# Side-chain requirements of a minibinder for a DUF4440 domain-containing protein

The target is a DUF4440 domain-containing protein from a Rhodospirillaceae bacterium.

Target sequence: MSLAVDASGFPAYWSSLVNERKGEAVLDLYDPEATLLPTFSPNITVGRFALNAYFEGLLSRDSLCVTLHEETVTVVQPAESTAVVSGYYDFAYEDAGKLLTYPSRFTFALDLKRSAPILHHHSSQIPGALS

Starting binder sequence: NKERRLIEEMFEYLERLARGFSEEVREILEKLKEASDKSVEEFEKYYQELFDLVMKSSNKKRLEFLSVLGELRETYEEYVRKRRQ

The two are predicted to dock like this:
């Protein structure tokens, strides 16, 4: 079954799965050889075992919420099914009753013909020098 | 405890991956496993030695190995933190 969203809608789709805690569905978006550079880990994450470990940790955070800044989504599409999608989103969660918010940037490299379309996902916190 | 069980699962996975790597990789992995239950300082030493050795490997599974090794270190740090409480 191919993905039902186009490249510009993909970040919103990804965000909705995370916000709904649909961990298996999130993992299913990543190609078996995909690389993830995750927001909350110094590690490059490769393979389903490591991806599962990362997302279980992420999704266990209290009140975790991804807020996509849809107006920032930019698509570069070198071929009909191949896209590089960039933008901004915020991660927020509660730690010891305090809401923590992490403004972040992302890139998805997608092959939209695949049911697991993510070939690469880079997610980085915006550097602290912005404060 | 939850973190210790996860650590053991990650070591089992790494041991399977290590079958495709050099004998030195397998030896350092065993030392890392032994250190994980007794010495933070030794764990960090063998972690770094193992990381550096696998990074130089031509094995096509090196990035997967390093990914699981990284998750192991994160889980180990949480395990140690909880034991100090």
């Amino acid at each position: 079954m191919s993905l039902a969203v186009d490249a510009s809608g993909f970040p919103a789709y990804w965000s909705s799965l995370v916000n709904e805690r649909k961990g298996e569905a999130v993992l299913d978006l990543y190609d078996p050889e995909a690389t993830l550079l995750p927001t909350f880990s110094p590690n490059i994450t490769v393979g389903r075992f490591a991806l599962n470990a990362y997302f279980e940790g992420l999704l266990s955070r209290d009140s975790l919420c991804v807020t996509l800044h849809e107006e920032t989504v930019t698509v570069v599409q070198p071929a009909e099914s191949t896209a590089v999608v960039s933008g901004y989103y915020d991660f927020a969660y509660e730690d010891a009753g305090k809401l923590l918010t992490y403004p972040s940037r992302f890139t998805f490299a997608l092959d939209l013909k695949r049911s697991a379309p993510i070939l690469h996902h880079h997610s980085s916190q915006i550097p602290g020098a912005l404060s | 405890n939850k973190e210790r069980r996860l650590i053991e699962e990650m070591f089992e996975y790494l041991e399977r991956l290590a079958r495709g790597f050099s004998e030195e990789v397998r030896e350092i992995l065993e030392k890392l496993k032994e250190a994980s239950d007794k010495s933070v300082e030794e764990f960090e030493k063998y972690y770094q030695e193992l990381f550096d050795l696998v990074m130089k490997s031509s094995n096509k599974k090196r990035l997967e190995f390093l990914s699981v090794l990284g998750e192991l270190r994160e889980t180990y740090e949480e395990y140690v933190r909880k034991r100090r409480q």

All interfaces here are modelled, and every effect on binding is predicted from them rather than measured.

## The surroundings of target Phe49

The first candidate, M10I/Y13R, is predicted to reduce affinity relative to its parent, the starting design. In the parent, Met10 and Tyr13 of binder helix 1 both rest against target Phe49, whereas the candidate cannot be placed on the target with confidence. A charged arginine may be a poor substitute for an aromatic ring beside phenylalanine, but the branched isoleucine could also be responsible.

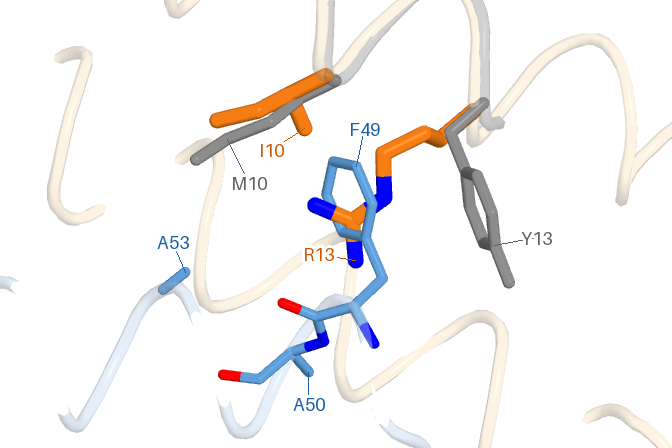
M10I/Y13R is laid onto the parent's pose near target Phe49, Ala50 and Ala53, with old side chains gray, new ones orange and target residues blue. The close-ups each come from a single predicted structure, whose polar contacts are dashed; the discussion ignores those that don't recur across predictions.

For E9D/Y13W, the computed verdict is an impaired binder. Binder Glu9 only grazes target Phe49 in the parent, while Tyr13 lies against it, and no reliable pose emerges after the edits. Tryptophan preserves aromatic character, so either its extra bulk or the shorter acid at position 9 may be at fault.

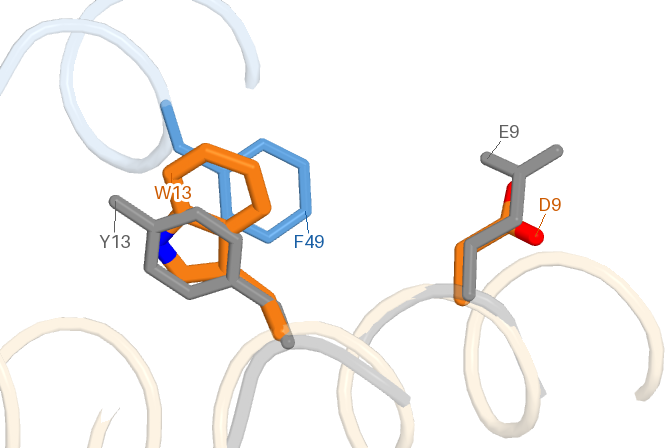
E9D/Y13W is shown beside target Phe49.

Binding after M10S/E71L is predicted to improve greatly, and this candidate becomes the parent. On binder helix 4, Glu71 contacts target Ala53, while its replacement, Leu71, reaches both Ala53 and Phe49. Ser10 gives up most of methionine's contact with Phe49, but binder Glu9 now settles against the ring. Exchanging a carboxylate for a hydrocarbon on this nonpolar patch is a plausible source of the gain, although the two edits are not separated.

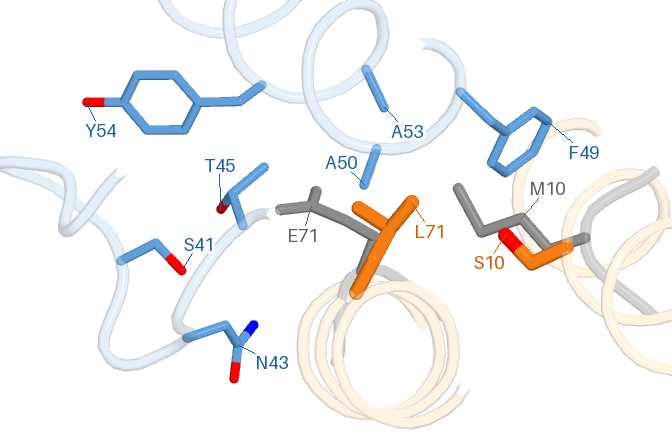
M10S/E71L is shown with target residues including Phe49, Ala50, Ala53 and Tyr54.

## Helix 4 along the target loop and adjoining helix

The L63A/E64D candidate is classified by prediction as affinity-reducing. These helix 4 positions exchange roles at target Val46: Ala63 sits against the valine that Leu63 only skims, while Asp64 loses most of the contact made by Glu64. The longer glutamate may provide a reach for which alanine's new contact cannot compensate.

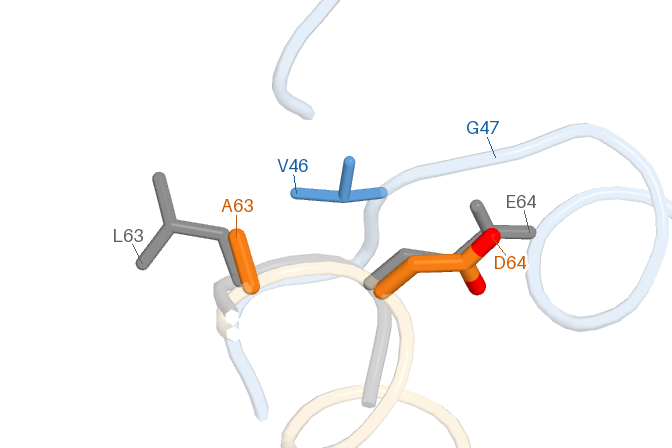
L63A/E64D is shown beside target Val46 and Gly47.

L71R is expected to leave the binder far less able to bind the target. Arginine retains the contact with target Ala53 and adds one with Tyr54, but loses leucine's contact with Phe49. This single edit supports the inference that position 71 needs a nonpolar side chain spanning Phe49 and Ala53, something neither glutamate nor arginine supplies.

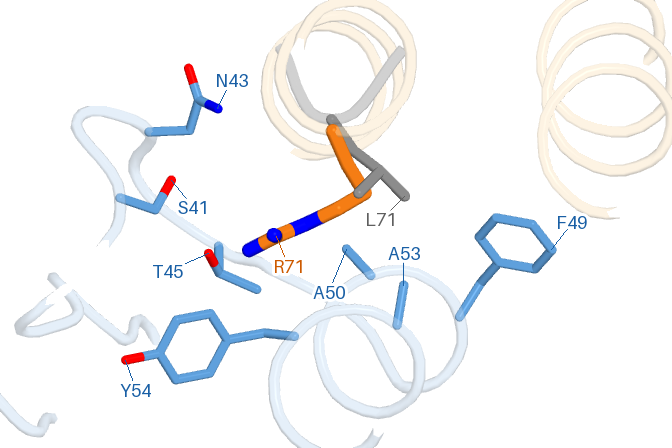
L71R is shown with target residues including Phe49, Ala53 and Tyr54.

G70L/E74S is predicted to lower affinity. In the parent, the backbone of binder Gly70 hydrogen-bonds to target Asn43, and binder Glu74 bonds to both Ser41 and Asn43 in the same loop. Leu70 replaces its hydrogen bond with simple packing, and the short Ser74 reaches only Asn43. Either loss of polar contact could contribute.

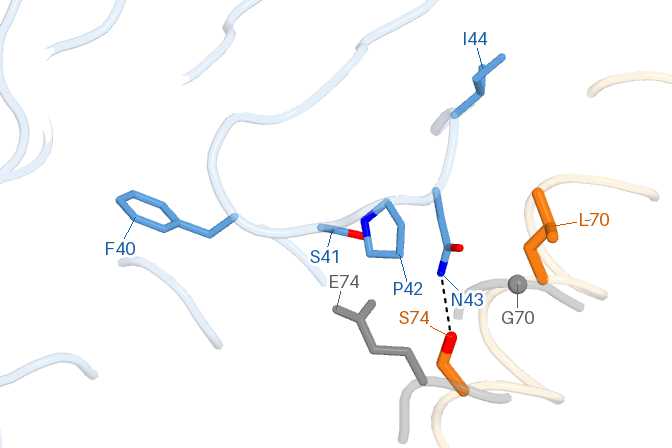
G70L/E74S is shown along the target loop from Phe40 to Ile44.

The modelled verdict on E9M/E74R is a weaker binder. On helix 1, Met9 leans on target Phe49 as Glu9 does. Arg74 lies against target Pro42 and forfeits glutamate's hydrogen bonds to Ser41 and Asn43. Since arginine's side chain cannot accept hydrogen bonds as a carboxylate does, position 74 is the likelier cause, though it is not tested alone.

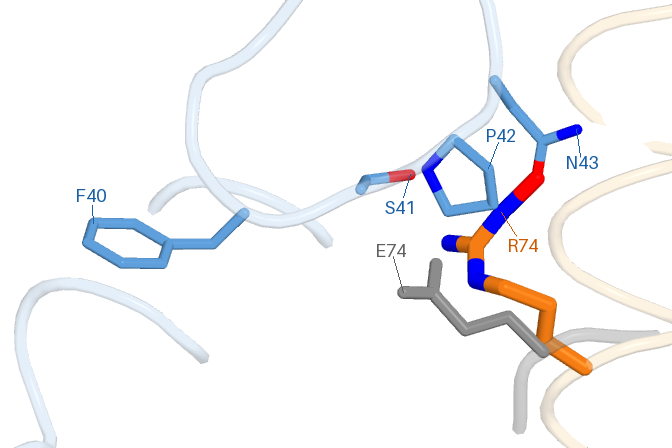
E74R is shown beside target Phe40, Ser41, Pro42 and Asn43.

With G70L alone, predicted binding is reduced. Leucine again trades the backbone hydrogen bond to target Asn43 for packing. The disturbance also spreads: binder Ser67 loses its bond to the backbone of target Ile44, and binder Glu74 its bond to target Ser41, although binder Ser10 gains contact with target Phe49. Glycine's lack of a side chain probably lets helix 4 lie close enough to the loop for the neighbouring bonds to form.

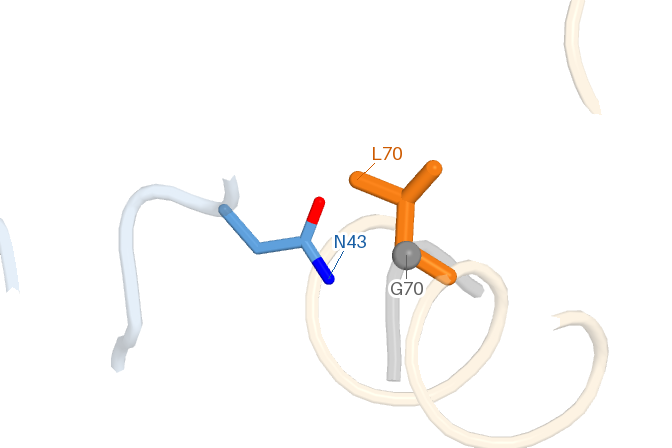
G70L is shown beside target Asn43.

E64R/E74A falls in the strongly affinity-reducing class, as computed. Arg64 keeps the contact with target Val46 and adds a salt bridge to Glu33 and a hydrogen bond to the backbone of Pro32. Ala74 has no lasting contact with the target, so the bonds to Ser41 and Asn43 disappear. That loss may outweigh the new interactions, or removing binder Glu64 may itself be costly.

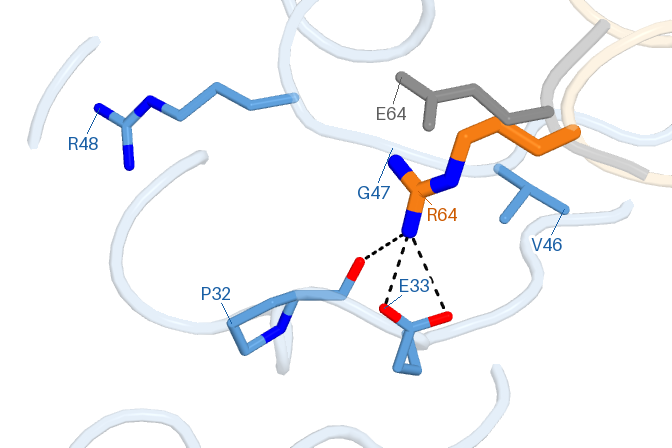
E64R is shown with target Pro32, Glu33, Val46, Gly47 and Arg48.

The E64F candidate is expected to be much less able to bind. Where glutamate contacts target Val46, phenylalanine spreads across Glu33, Val46 and Gly47, so the contacts alone do not explain the decline. This loop surface may simply suit a flexible, polar side chain better than a rigid ring.

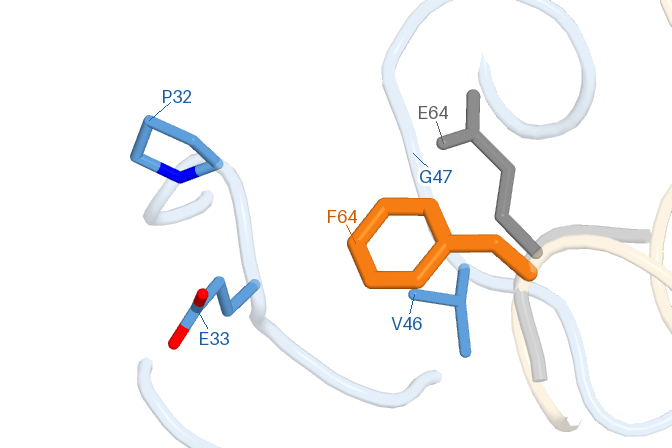
E64F is shown beside target Pro32, Glu33, Val46 and Gly47.

## The start of helix 1 and the target helix

K2R is predicted to enhance affinity and is carried into the parent. Binder Lys2 merely brushes target Ser60, whereas Arg2 forms a salt bridge with target Glu56 and a hydrogen bond to the backbone of Ala53. Binder Arg5 also pairs with Glu56. Because the charge is unchanged, the benefit probably comes from the guanidinium group, which reaches farther and offers more hydrogen-bond donors than lysine's amine.

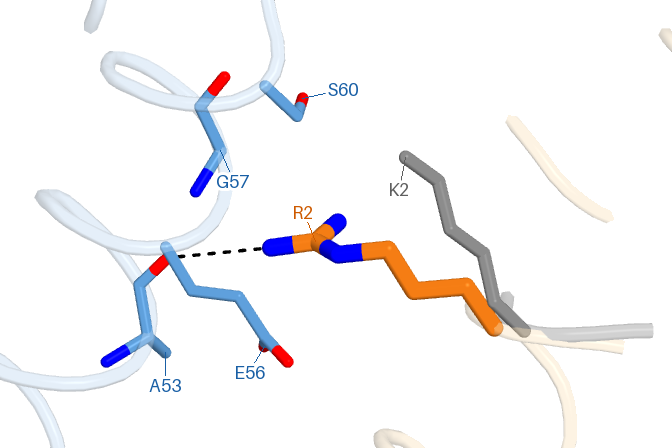
K2R is shown with target Ala53, Glu56, Gly57 and Ser60.

For R5K/S10I, the computed verdict is a severely impaired binder. Ile10 meets target Phe49 more fully than serine does, but Lys5 fails to maintain the salt bridge to target Glu56. Binder Arg2 also loses its links to Ala53 and Glu56, and binder Glu9 leaves Phe49. The helix 1 contacts appear interdependent, though it is unclear whether the lysine or the bulkier residue at position 10 unsettles them.

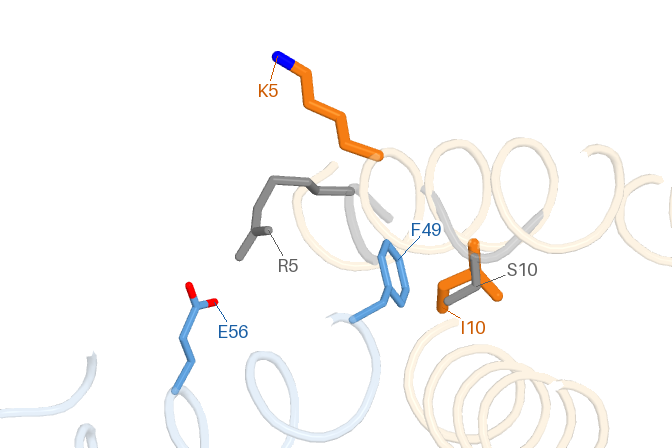
R5K/S10I is shown with target Phe49 and Glu56.

## The surface around target Val46 and Phe49

Binding after V54A/L63R is predicted to improve, and both edits pass into the parent. Binder position 54, on helix 3, makes no persistent target contact as either valine or alanine. On helix 4, Leu63 skims target Val46, and Arg63 extends this light contact to Glu33 and Thr35. A positive charge near Glu33 might help, as might altered packing within the binder, but such faint contacts do not establish a cause.

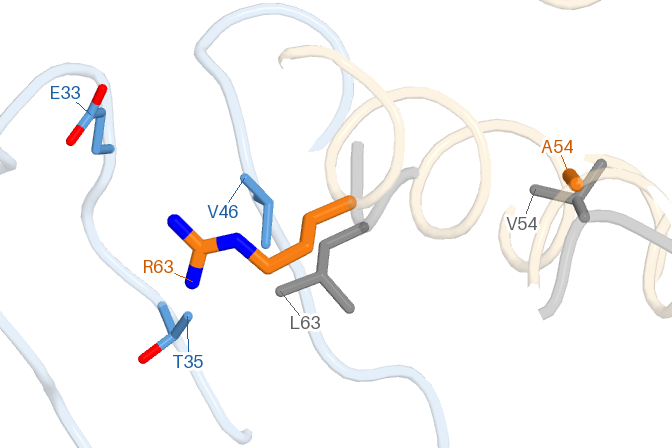
V54A/L63R is shown with target Glu33, Thr35 and Val46.

Prediction classes R5Y/E64L as strongly affinity-reducing. In the parent, Arg5 pairs with target Glu56, and Glu64 lies over target Val46 and Gly47; the candidate has no dependable bound arrangement. Tyrosine cannot form the salt bridge, and leucine repeats the nonpolar character of E64F, so both edits are plausible liabilities.

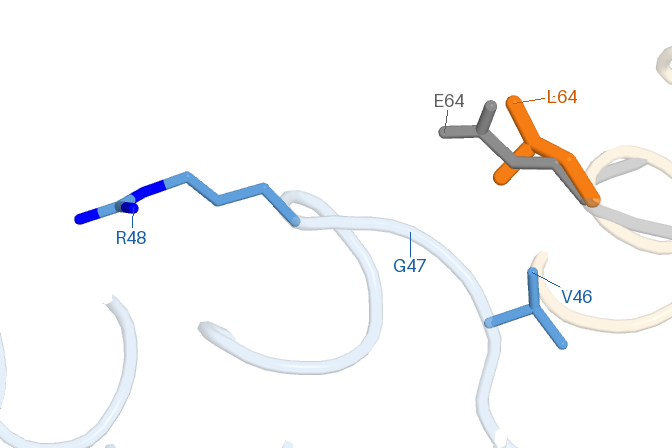
E64L is laid onto the parent's pose beside target Val46, Gly47 and Arg48.

V68M/L71N is expected to leave the binder far less capable of binding. Val68 and Leu71 both press on target Phe49 in the parent, with Leu71 also covering Ala53, but the candidate's placement is uncertain. A polar asparagine would conflict with the apparent nonpolar preference at position 71, and methionine may be too long for valine's space.

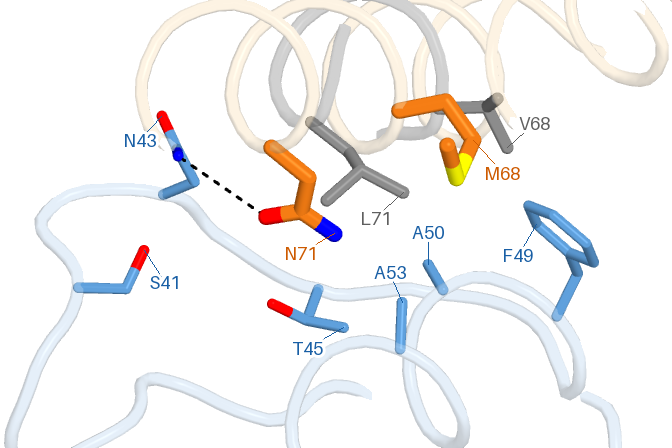
V68M/L71N is shown with target residues including Thr45, Phe49, Ala50 and Ala53.

The predicted effect of E9R/Y13L is lower affinity. Both new helix 1 side chains still contact target Phe49, and binder Leu6 joins them, yet the salt bridge from binder Arg5 to target Glu56 is lost. Reversing the charge one helical turn from Arg5 could displace that side chain, or removing the tyrosine ring could shift the helix.

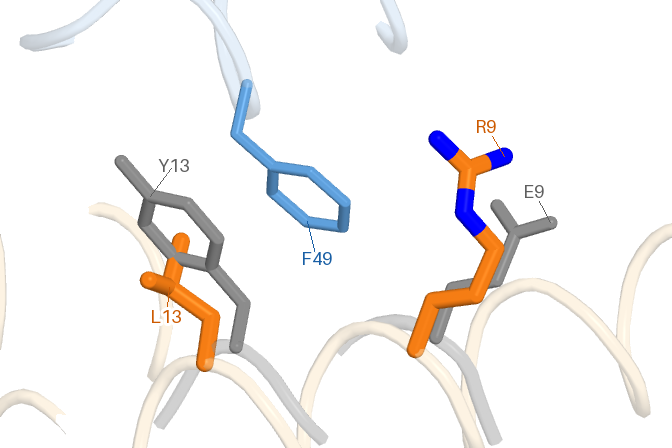
E9R/Y13L is shown beside target Phe49.

The modelled verdict on E9M/S67Y is a greatly weakened binder. In the parent, Glu9 contacts target Phe49, while Ser67 nestles against target Thr45 and Val46 and hydrogen-bonds to the backbone of Ile44 and Val46. No trustworthy pose is found for the candidate. Met9 preserves the Phe49 contact in E9M/E74R, so suspicion falls mainly on tyrosine, whose hydroxyl lies too far from the helix to substitute readily for serine's.

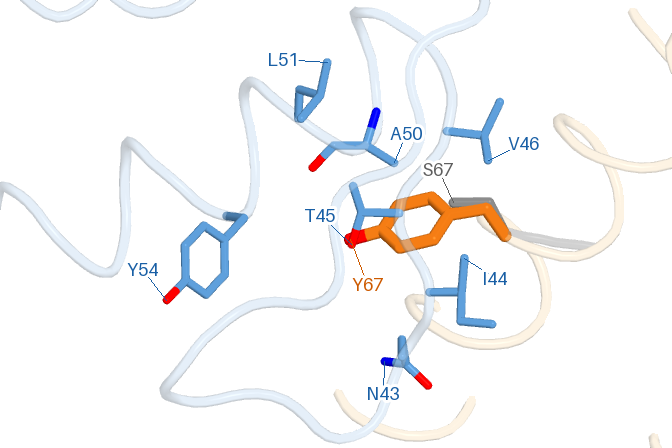
S67Y is laid onto the parent's pose near target residues including Ile44, Thr45 and Val46.

After S67N/V68Y, predicted binding is sharply reduced. The edits enlarge both the serine that bonds to the target's loop backbone and the valine that abuts target Phe49, and the complex can no longer be modelled confidently. Asparagine can still form hydrogen bonds, so crowding is a reasonable explanation, though it cannot be assigned to either position.

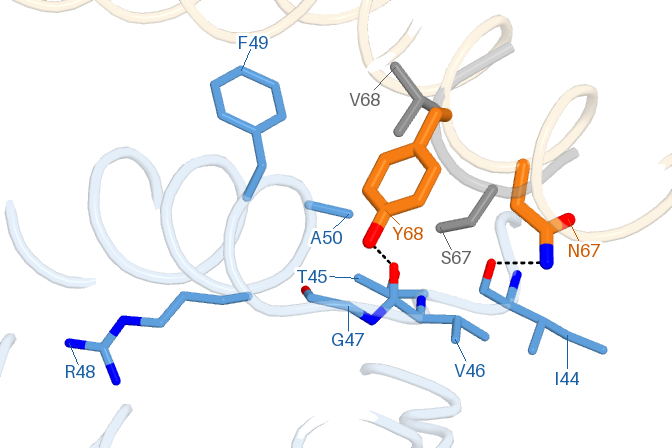
S67N/V68Y is shown along the target segment from Ile44 to Ala50.

## The interface as a whole

The best design carries K2R/M10S/V54A/L63R/E71L. It is predicted to bind far better than the starting design, and its interface is modelled with confidence.

Final binder sequence: NRERRLIEESFEYLERLARGFSEEVREILEKLKEASDKSVEEFEKYYQELFDLAMKSSNKKRREFLSVLGLLRETYEEYVRKRRQ

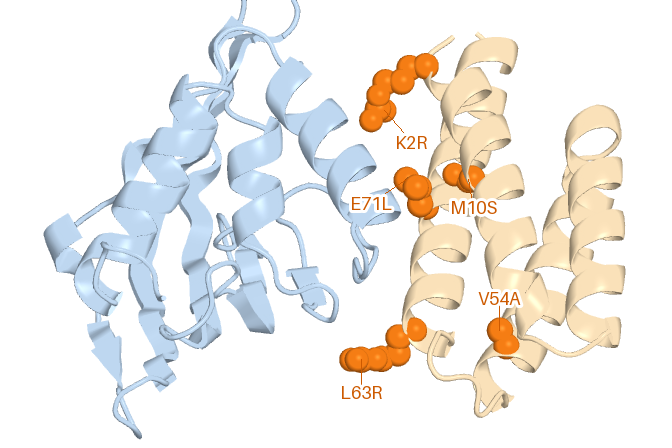
The final complex is shown with the target pale blue, the binder pale orange and the side chains that differ from the start as orange spheres.

The predictions favor a binder that surrounds target Phe49 from both helices. Helix 4 supplies the compact Val68 and the nonpolar Leu71, which also covers target Ala53, while helix 1 supplies Glu9 and the aromatic Tyr13. Position 10 can remain small, and candidates with charged or polar residues at position 71 fare much worse.

Along the target loop from Ser41 to Gly47, the predictions favor close approach and hydrogen bonding. On the binder, this means a small hydroxyl side chain at position 67, glycine at 70, and glutamate at both 74 and 64. Bulk at 67, 68 or 70, loss of the carboxylate at 74 and large nonpolar groups at 64 are best avoided, although much of this evidence comes from paired edits.

Near target Glu56, the predictions favor arginines at binder positions 2 and 5, while Ala54 and Arg63 are supported only as a pair. Across the site, an added contact seldom improves predicted binding when it comes at the expense of an existing hydrogen bond or salt bridge.